The target is molybdopterin converting factor 2 (subunit 1) from Legionellaceae.

Target sequence: MYEYQLIEFSSERKEIQLVSNKSNLQQILAEFYKEKYEQLFDEEGCSKGYISVFINSKQMTSTKDITLRSNDEICIVASISGG

Starting binder sequence: MSILEFIREFLREQGAIEVRVFEAEAEEEEEEGASSVLIFRDPNGNEIVFLVRRVDGVSFLVIQIYDEEGRLTAESIAESIEELEERLRELAAQ

Computed backbone of the complex, before any changes:
């Protein structure tokens, strides 16, 4: 099992420890967001709307083909008012 | 002066402390989808988040303010440094 830190800035600032047997970023986020994943990312793993993803303070323009290590930090910033 | 440098100088003059930064490399700031995030904590304990993003050839800024409990209390969008300055000065005048 791997452990990751998720920091989410949206309607609320959340900091969550994720536990998963996955190391692929797309799979990790799909596992966490479930049905909401498709509202946040397209089929190529690119963020939709005003959503930005950062891994260890570095921007990722796509969640596809990104492999994380245990204790990596995932930061997601989502605008609520932009539509 | 870049928009990120403007934000840093303005917030520093207001007594806010930069607590986190997520940046694209300088060459990538003009690329489609490039994003940078600056996070400050002000003297009142609020967390101020700036998301700078380039979408469809346009750069825009999202400003989010979270209180000490982590609740989003304000969100604004600015499409120019002039709008950003206006929003920041309005907030500082409170």
């Amino acid at each position: 099992m791997y452990e990751y830190q998720l920091i989410e800035f949206s309607s609320e600032r959340k900091e969550i420890q994720l536990v998963s047997n996955k190391s692929n970023l797309q799979q990790i986020l799909a596992e966490f967001y479930k049905e909401k994943y498709e509202q946040l990312f397209d089929e190529e793993g690119c963020s939709k709307g005003y959503i930005s993803v950062f891994i260890n303070s570095k921007q990722m323009t796509s969640t596809k083909d990104i492999t994380l290590r245990s204790n990596d930090e995932i930061c997601i910033v989502a605008s609520i008012s932009g539509g | 002066m870049s928009i990120l440098e403007f934000i840093r100088e303005f917030l520093r003059e207001q007594g806010a402390i930069e607590v986190r930064v997520f940046e694209a490399e300088a060459e990538e700031e003009e690329e489609e989808g490039a994003s940078s995030v600056l996070i400050f904590r002000d003297p009142n304990g609020n967390e101020i988040v700036f998301l700078v993003r380039r979408v469809d050839g346009v750069s825009f800024l999202v400003i989010q303010i979270y209180d000490e409990e982590g609740r989003l209390t304000a969100e604004s969008i600015a499409e120019s440094i002039e709008e950003l300055e206006e929003r920041l000065r309005e907030l500082a005048a409170q």

All structures here are computed, and the effects on binding are predictions that no experiment has checked.

## Mutant 1: S35A

Q: Binder S35, in the second strand, hydrogen-bonds to target S52 and Q59, and its backbone also bonds to Q59. What does S35A do?

A: Predicted affinity is about the same, so the starting sequence remains the working design. A35 keeps only the backbone bond, and binder R53 loses its bond to the backbone of target I51. The serine hydroxyl appears dispensable.

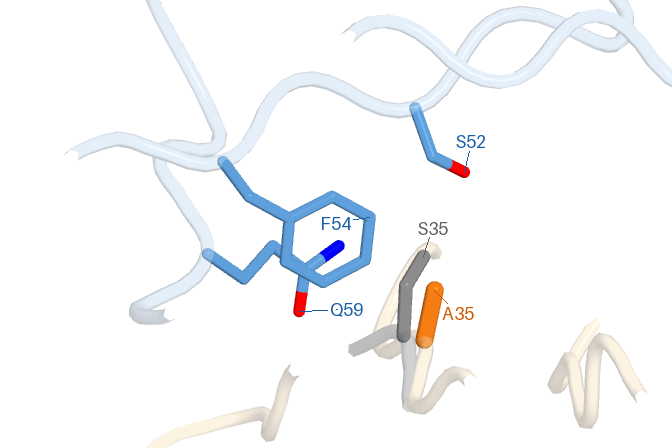
S35A near target S52, F54 and Q59, with the old side chain gray, the new one orange and target residues blue. Dashes in these pictures mark polar contacts in a single prediction; some don't hold up in repeat predictions, and the text doesn't count them.

## Mutant 2: R20K+F60L

Q: Binder R20 forms a salt bridge with target E73, while binder F60 rests against target Y50. How does R20K+F60L compare?

A: It is level with the working design by the score and is not kept. Lysine maintains the salt bridge and leucine still meets Y50, so preserving charge and hydrophobic character seems sufficient.

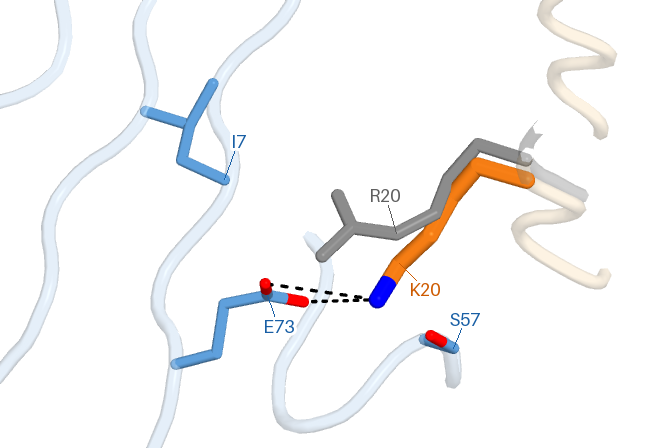
R20K with target I7, S57 and E73.

## Mutant 3: E47D

Q: In the third strand, binder E47 lies against target R13 and pairs with its charge. What follows from E47D?

A: Predicted binding hardly moves, and E47 stays. Aspartate makes both contacts with R13, whose long, flexible side chain can probably accommodate a shorter partner.

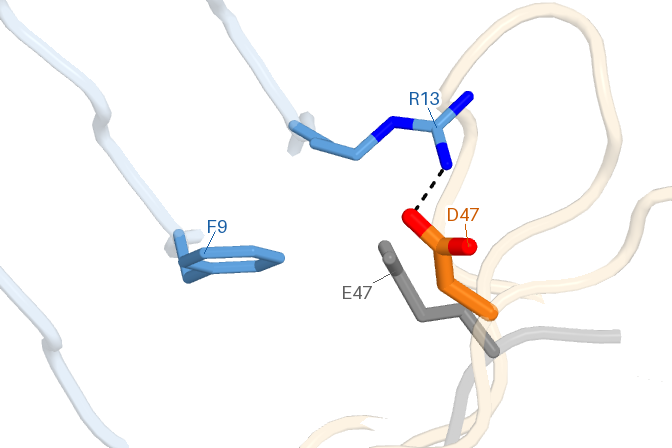
E47D beside target F9 and R13.

## Mutant 4: E25L

Q: Binder loop residue E25 has a salt bridge to target K58. What is the effect of E25L?

A: The mutant is a comparable predicted binder and is not adopted. L25 only grazes target Q59; the salt bridge is gone, as is the side-chain bond from binder S35 to Q59. A charge pair on a loop may be worth little because water competes for both partners.

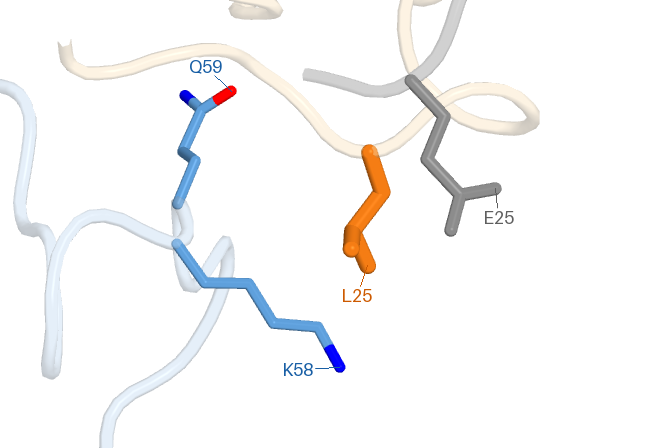
E25L near target K58 and Q59.

## Mutant 5: F22Y+E23M+E47A

Q: Binder F22 sits against target F54, S57 and C75, binder E23 brushes S57, and binder E47 pairs with target R13. How does F22Y+E23M+E47A fare?

A: It is predicted to impair binding and is discarded. No reliable bound arrangement emerges, so there are no new contacts to read. A hydroxyl on a largely nonpolar patch or the loss of the R13 salt bridge could be costly, but the mutations cannot be separated.

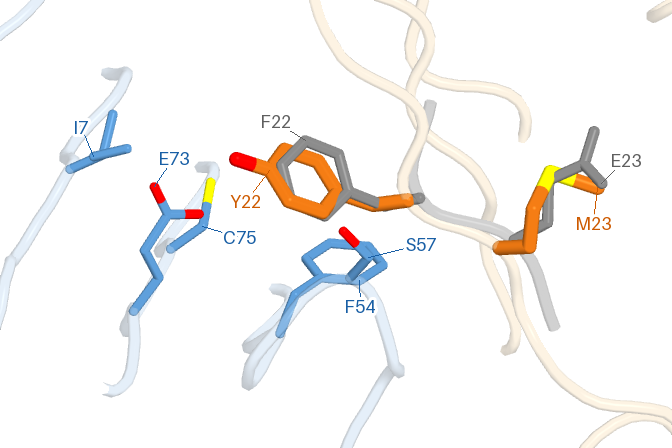
F22Y and E23M with target I7, F54, S57, E73 and C75.

## Mutant 6: F22M+I39Y

Q: F22M alters the binder residue facing target F54, S57 and C75, and I39Y alters one that leans on target F9. What do they do together?

A: Predicted affinity is lower, and the working design stands. The binder's placement becomes uncertain. Tyrosine may be too bulky beside F9, though this pair alone cannot show which mutation matters.

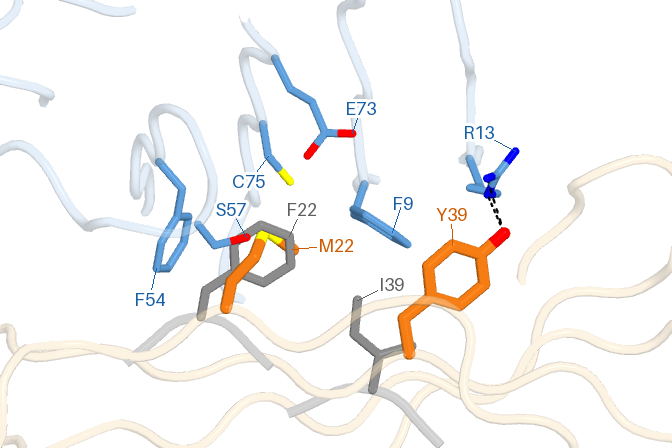
F22M and I39Y among target F9, R13, F54, S57, E73 and C75.

## Mutant 7: E23N+I77H

Q: Binder E23 makes glancing contact with target S57, as binder I77 does with target S81 and G82. What comes of E23N+I77H?

A: The two designs are about even by the score, so neither mutation is kept. N23 meets target F54 and forms a backbone-to-backbone bond with S57, H77 rests on S81, and binder E47 reaches target F9. Binder S35 and R53 lose their bonds to target S52 and I51, respectively, which may offset those additions.

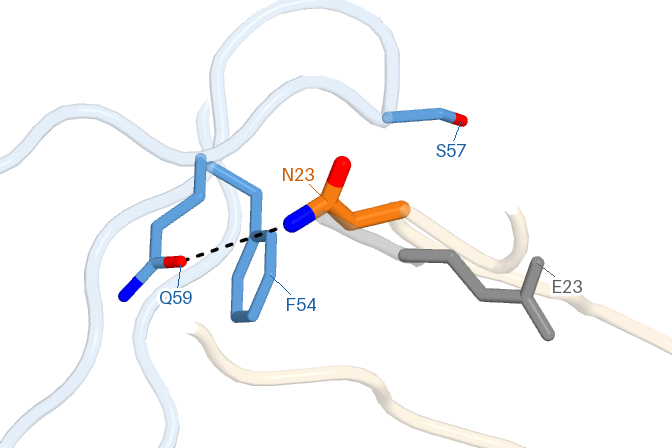
E23N beside target F54, S57 and Q59.

## Mutant 8: A24M+I39A

Q: Binder loop residue A24 just reaches target Q59, and binder I39 contacts target F9. How does A24M+I39A perform?

A: This is a poorer predicted binder and is set aside. Its modeled complex is too uncertain to interpret. Alanine may leave a gap beside F9, or methionine may crowd the loop.

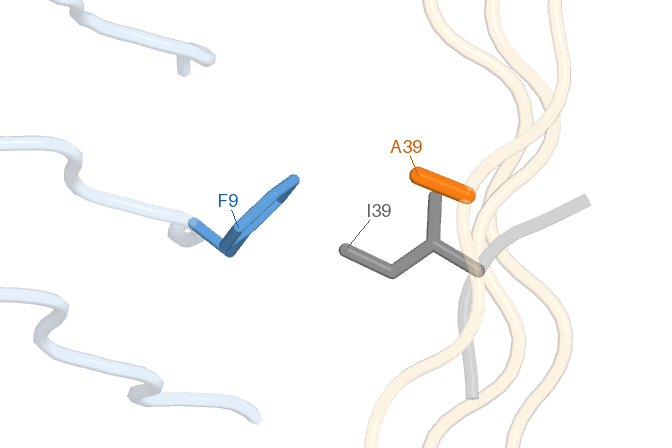
I39A next to target F9.

## Mutant 9: E23M+E25D+L51K

Q: Binder E23 skims target S57, binder E25 pairs with target K58, and binder L51 lies on target V77. What happens with E23M+E25D+L51K?

A: The mutant is inferior by the score and is dropped. It has no dependable docked structure. Placing a lysine charge against nonpolar V77 is a plausible cause, although E23M also appears in mutant 5 and cannot be cleared.

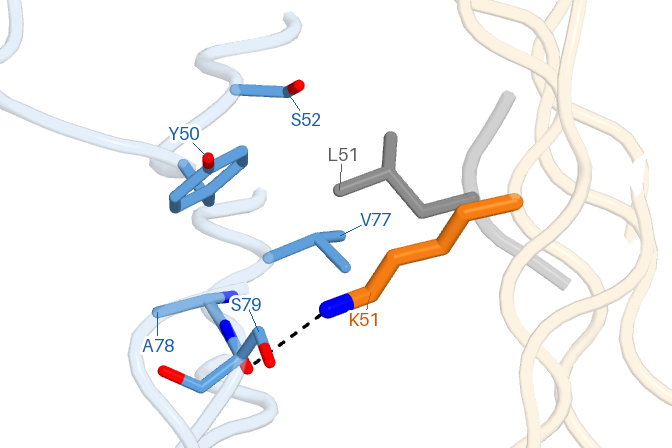
L51K with target Y50, S52, V77, A78 and S79.

## Mutant 10: Y66V+E75A

Q: Binder Y66 lies against target F9, E12 and R13 and bonds to the backbone of S10. Binder E75 has hydrogen bonds along target S79, I80 and S81. What does Y66V+E75A change?

A: Predicted affinity falls, so both mutations are left behind. The binder can no longer be placed with confidence. Valine can supply neither tyrosine's broad ring nor its hydroxyl, which could explain the result, but E75A is not tested alone.

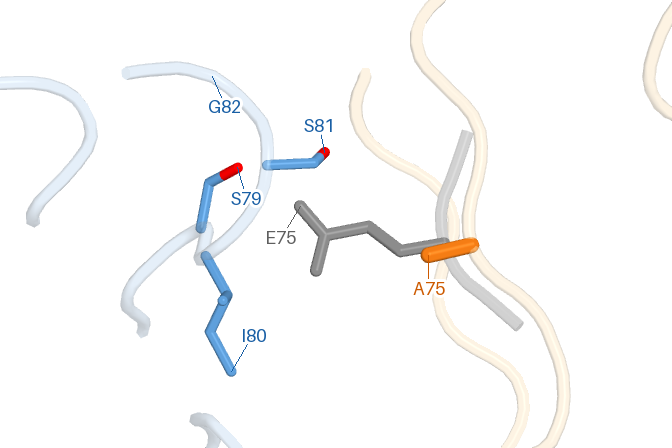
E75A, with the mutant overlaid on the working design's pose, near target S79, I80, S81 and G82.

## Mutant 11: E25R

Q: E25R reverses the charge of the binder residue paired with target K58. How does predicted binding respond?

A: It is essentially unchanged, and E25 is retained. R25 lightly touches target Q59, and binder S35 loses its side-chain bond to that residue. As with leucine, the K58 salt bridge seems expendable.

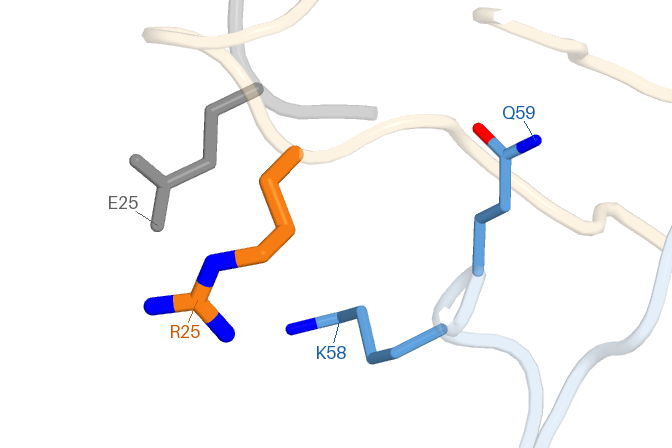
E25R near target K58 and Q59.

## Mutant 12: F22M

Q: Binder F22, in the first strand, covers target F54, S57 and C75. What does F22M do by itself?

A: It is predicted to improve binding and becomes the working design. M22 contacts the same residues, and binder A24 now settles against target Q59. A flexible hydrophobic chain may fit this patch more easily than a rigid ring. The result also points to I39Y as the likely liability in mutant 6.

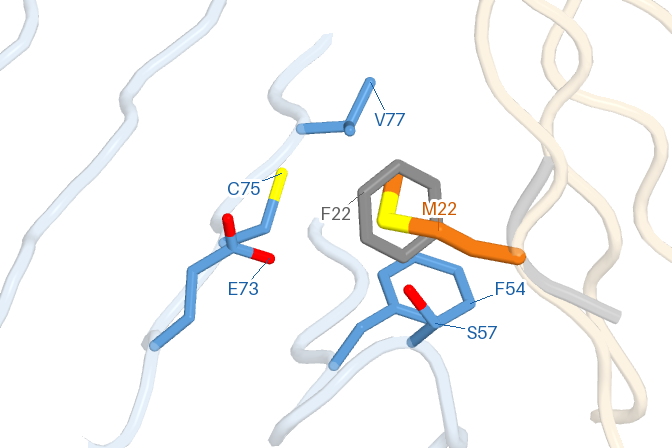
F22M against target F54, S57, E73, C75 and V77.

## Mutant 13: E75N

Q: In the fifth strand, binder E75 bonds to target S79 and S81 and to the backbone of I80 and S81, while also resting on I80. What is the result of E75N?

A: Predicted affinity is higher, and N75 joins M22 in the working design. Asparagine only skims I80 and S81. However, binder Q64 now lies against I80 and bonds to its backbone, and binder Y66 gains contact with target S10. A shorter, neutral residue may let its neighbors sit closer, and the glutamate's bonds may not have repaid the cost of shielding its charge from water.

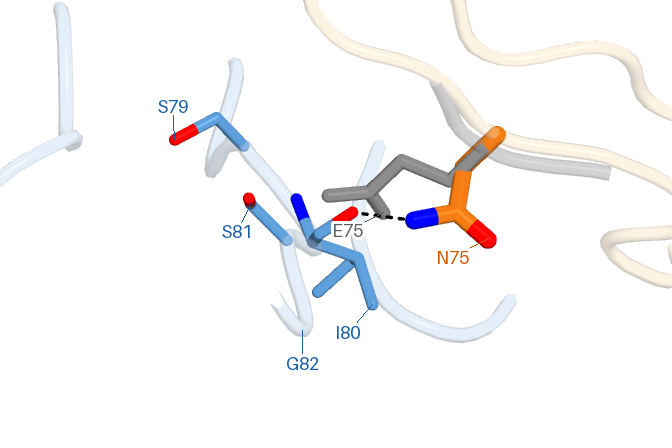
E75N alongside target S79, I80, S81 and G82.

## Mutant 14: S35A+Q64M+I77T

Q: Binder S35 bonds to target S52 and Q59. Binder Q64 bonds to the backbone of target A78 and I80 and leans on I80, while binder I77 grazes target S81. How does S35A+Q64M+I77T compare?

A: It is superior by the score, and all three mutations are carried forward. A35 keeps its backbone bond to Q59, M64 lightly touches target V77 and A78, and T77 has no lasting target contact. Binder E47 gains contact with target F9. These contacts do not readily explain the gain. S35A was neutral earlier, hinting at the other mutations without isolating either.

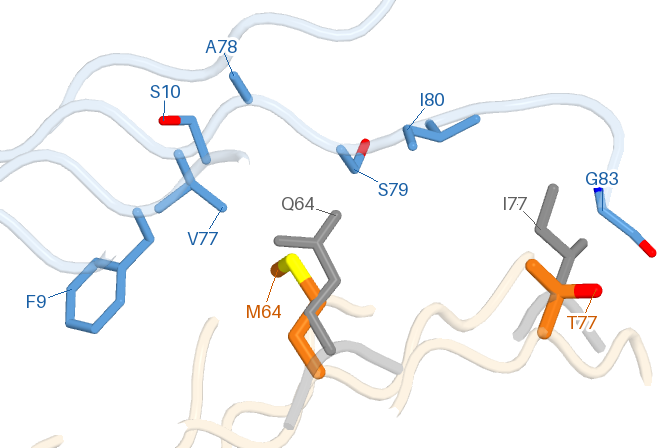
Q64M and I77T with target F9, S10, V77, A78, S79, I80 and G83.

## Mutant 15: S36N+I39V

Q: Binder S36 has no consistent contact with the target, whereas binder I39 presses on target F9. What does S36N+I39V do?

A: The result is a better predicted binder, which takes over as the working design. N36 also lacks a steady contact, and V39 only brushes F9. Binder V21 gains a backbone bond to target S57, although binder A24 leaves target Q59 and binder R20 comes near the like charge of target R13. A small shift in seating may be responsible, but neither mutation can be credited individually.

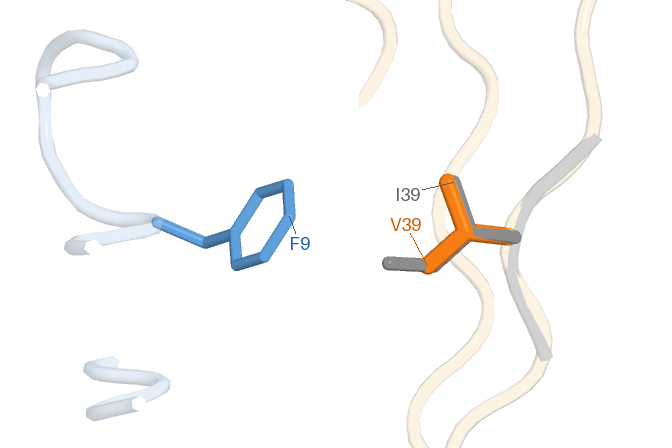
I39V next to target F9.

## Mutant 16: A34S

Q: Binder A34, in the second strand, is in faint contact with target Q59. What is the effect of A34S?

A: Predicted affinity holds steady, and A34 remains. Serine touches Q59 just as lightly, and its hydroxyl apparently finds no partner on the target.

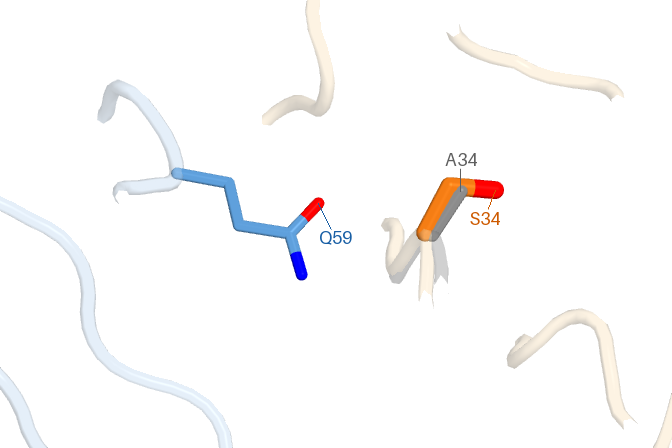
A34S beside target Q59.

## Mutant 17: E25Y

Q: Binder E25 now only grazes target K58 and Q59. How does E25Y fare?

A: By the score it roughly matches the working design, which stays as it is. Y25 rests on target Q59 and T61 and makes a backbone bond to Q59, while binder E47 loses contact with target F9. This loop position seems to accept varied chemistry without benefiting from it.

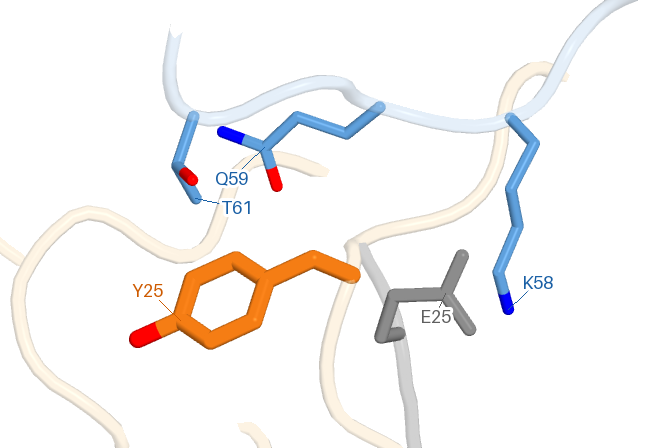
E25Y with target K58, Q59 and T61.

## Mutant 18: E28T+V37T

Q: Binder loop residue E28 brushes target T61, and binder V37, in the second strand, sits against target F54. What follows from E28T+V37T?

A: Predicted affinity is far lower, and the mutant is rejected. T28 has no stable target contact and T37 scarcely reaches F54. The bond from binder V21 to target S57 disappears, along with binder E47's contact with target F9. Threonine has valine's shape but puts a hydroxyl by an aromatic ring, making V37T the likelier cause, though it is not tested alone.

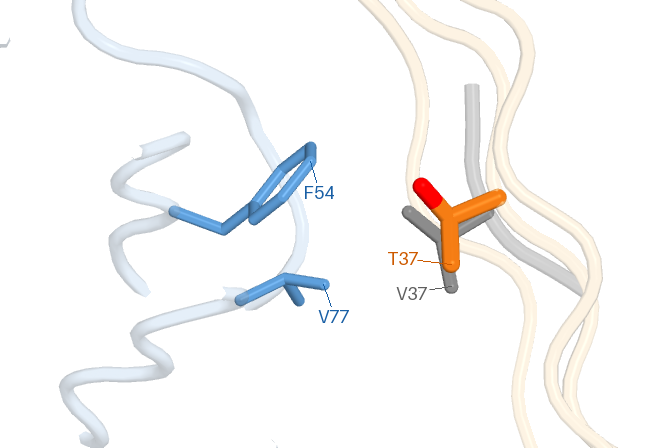
V37T near target F54 and V77.

## The final design

Mutant 15 is the best overall, carrying F22M+S35A+S36N+I39V+Q64M+E75N+I77T. It is a far better predicted binder than the starting design, and its interface is modeled with confidence.

Final binder sequence: MSILEFIREFLREQGAIEVRVMEAEAEEEEEEGAANVLVFRDPNGNEIVFLVRRVDGVSFLVIMIYDEEGRLTANSTAESIEELEERLRELAAQ

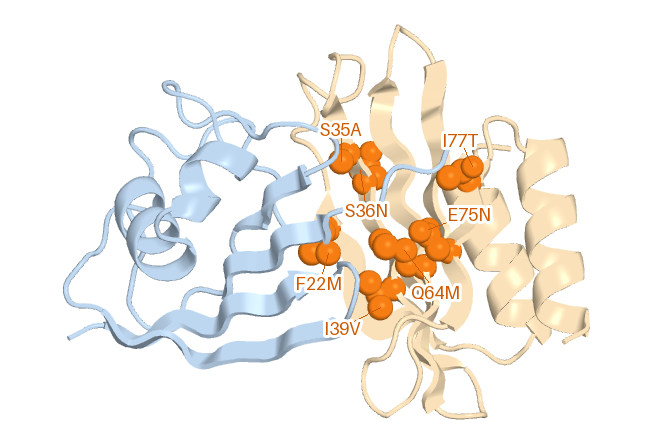
The final complex, with the target pale blue, the binder pale orange and side chains that differ from the start as orange spheres.

## What this target wants

The predictions favor nonpolar side chains over target F54 and C75, with methionine at binder position 22 and valine at 37. Beside them, the backbones of binder V21, E23, G33 and A35 bond to target S57 and Q59.

Around target F9 and R13, the favored design has binder Y66, V49, a modestly sized V39 and an acid at 47, with G70 bonding to the R13 backbone. It also keeps a positive charge at binder 20 for target E73. Near target S79 to S81, binder V62 and L72 provide packing, and asparagine is preferred to glutamate at binder 75. Binder positions 25 and 34 appear tolerant.

The predictions argue against a polar residue at binder 37, tyrosine or alanine at 39, lysine at 51 and shrinking Y66, although each warning rests on a mutant with several mutations. Extra hydrogen bonds and salt bridges do not by themselves raise predicted affinity.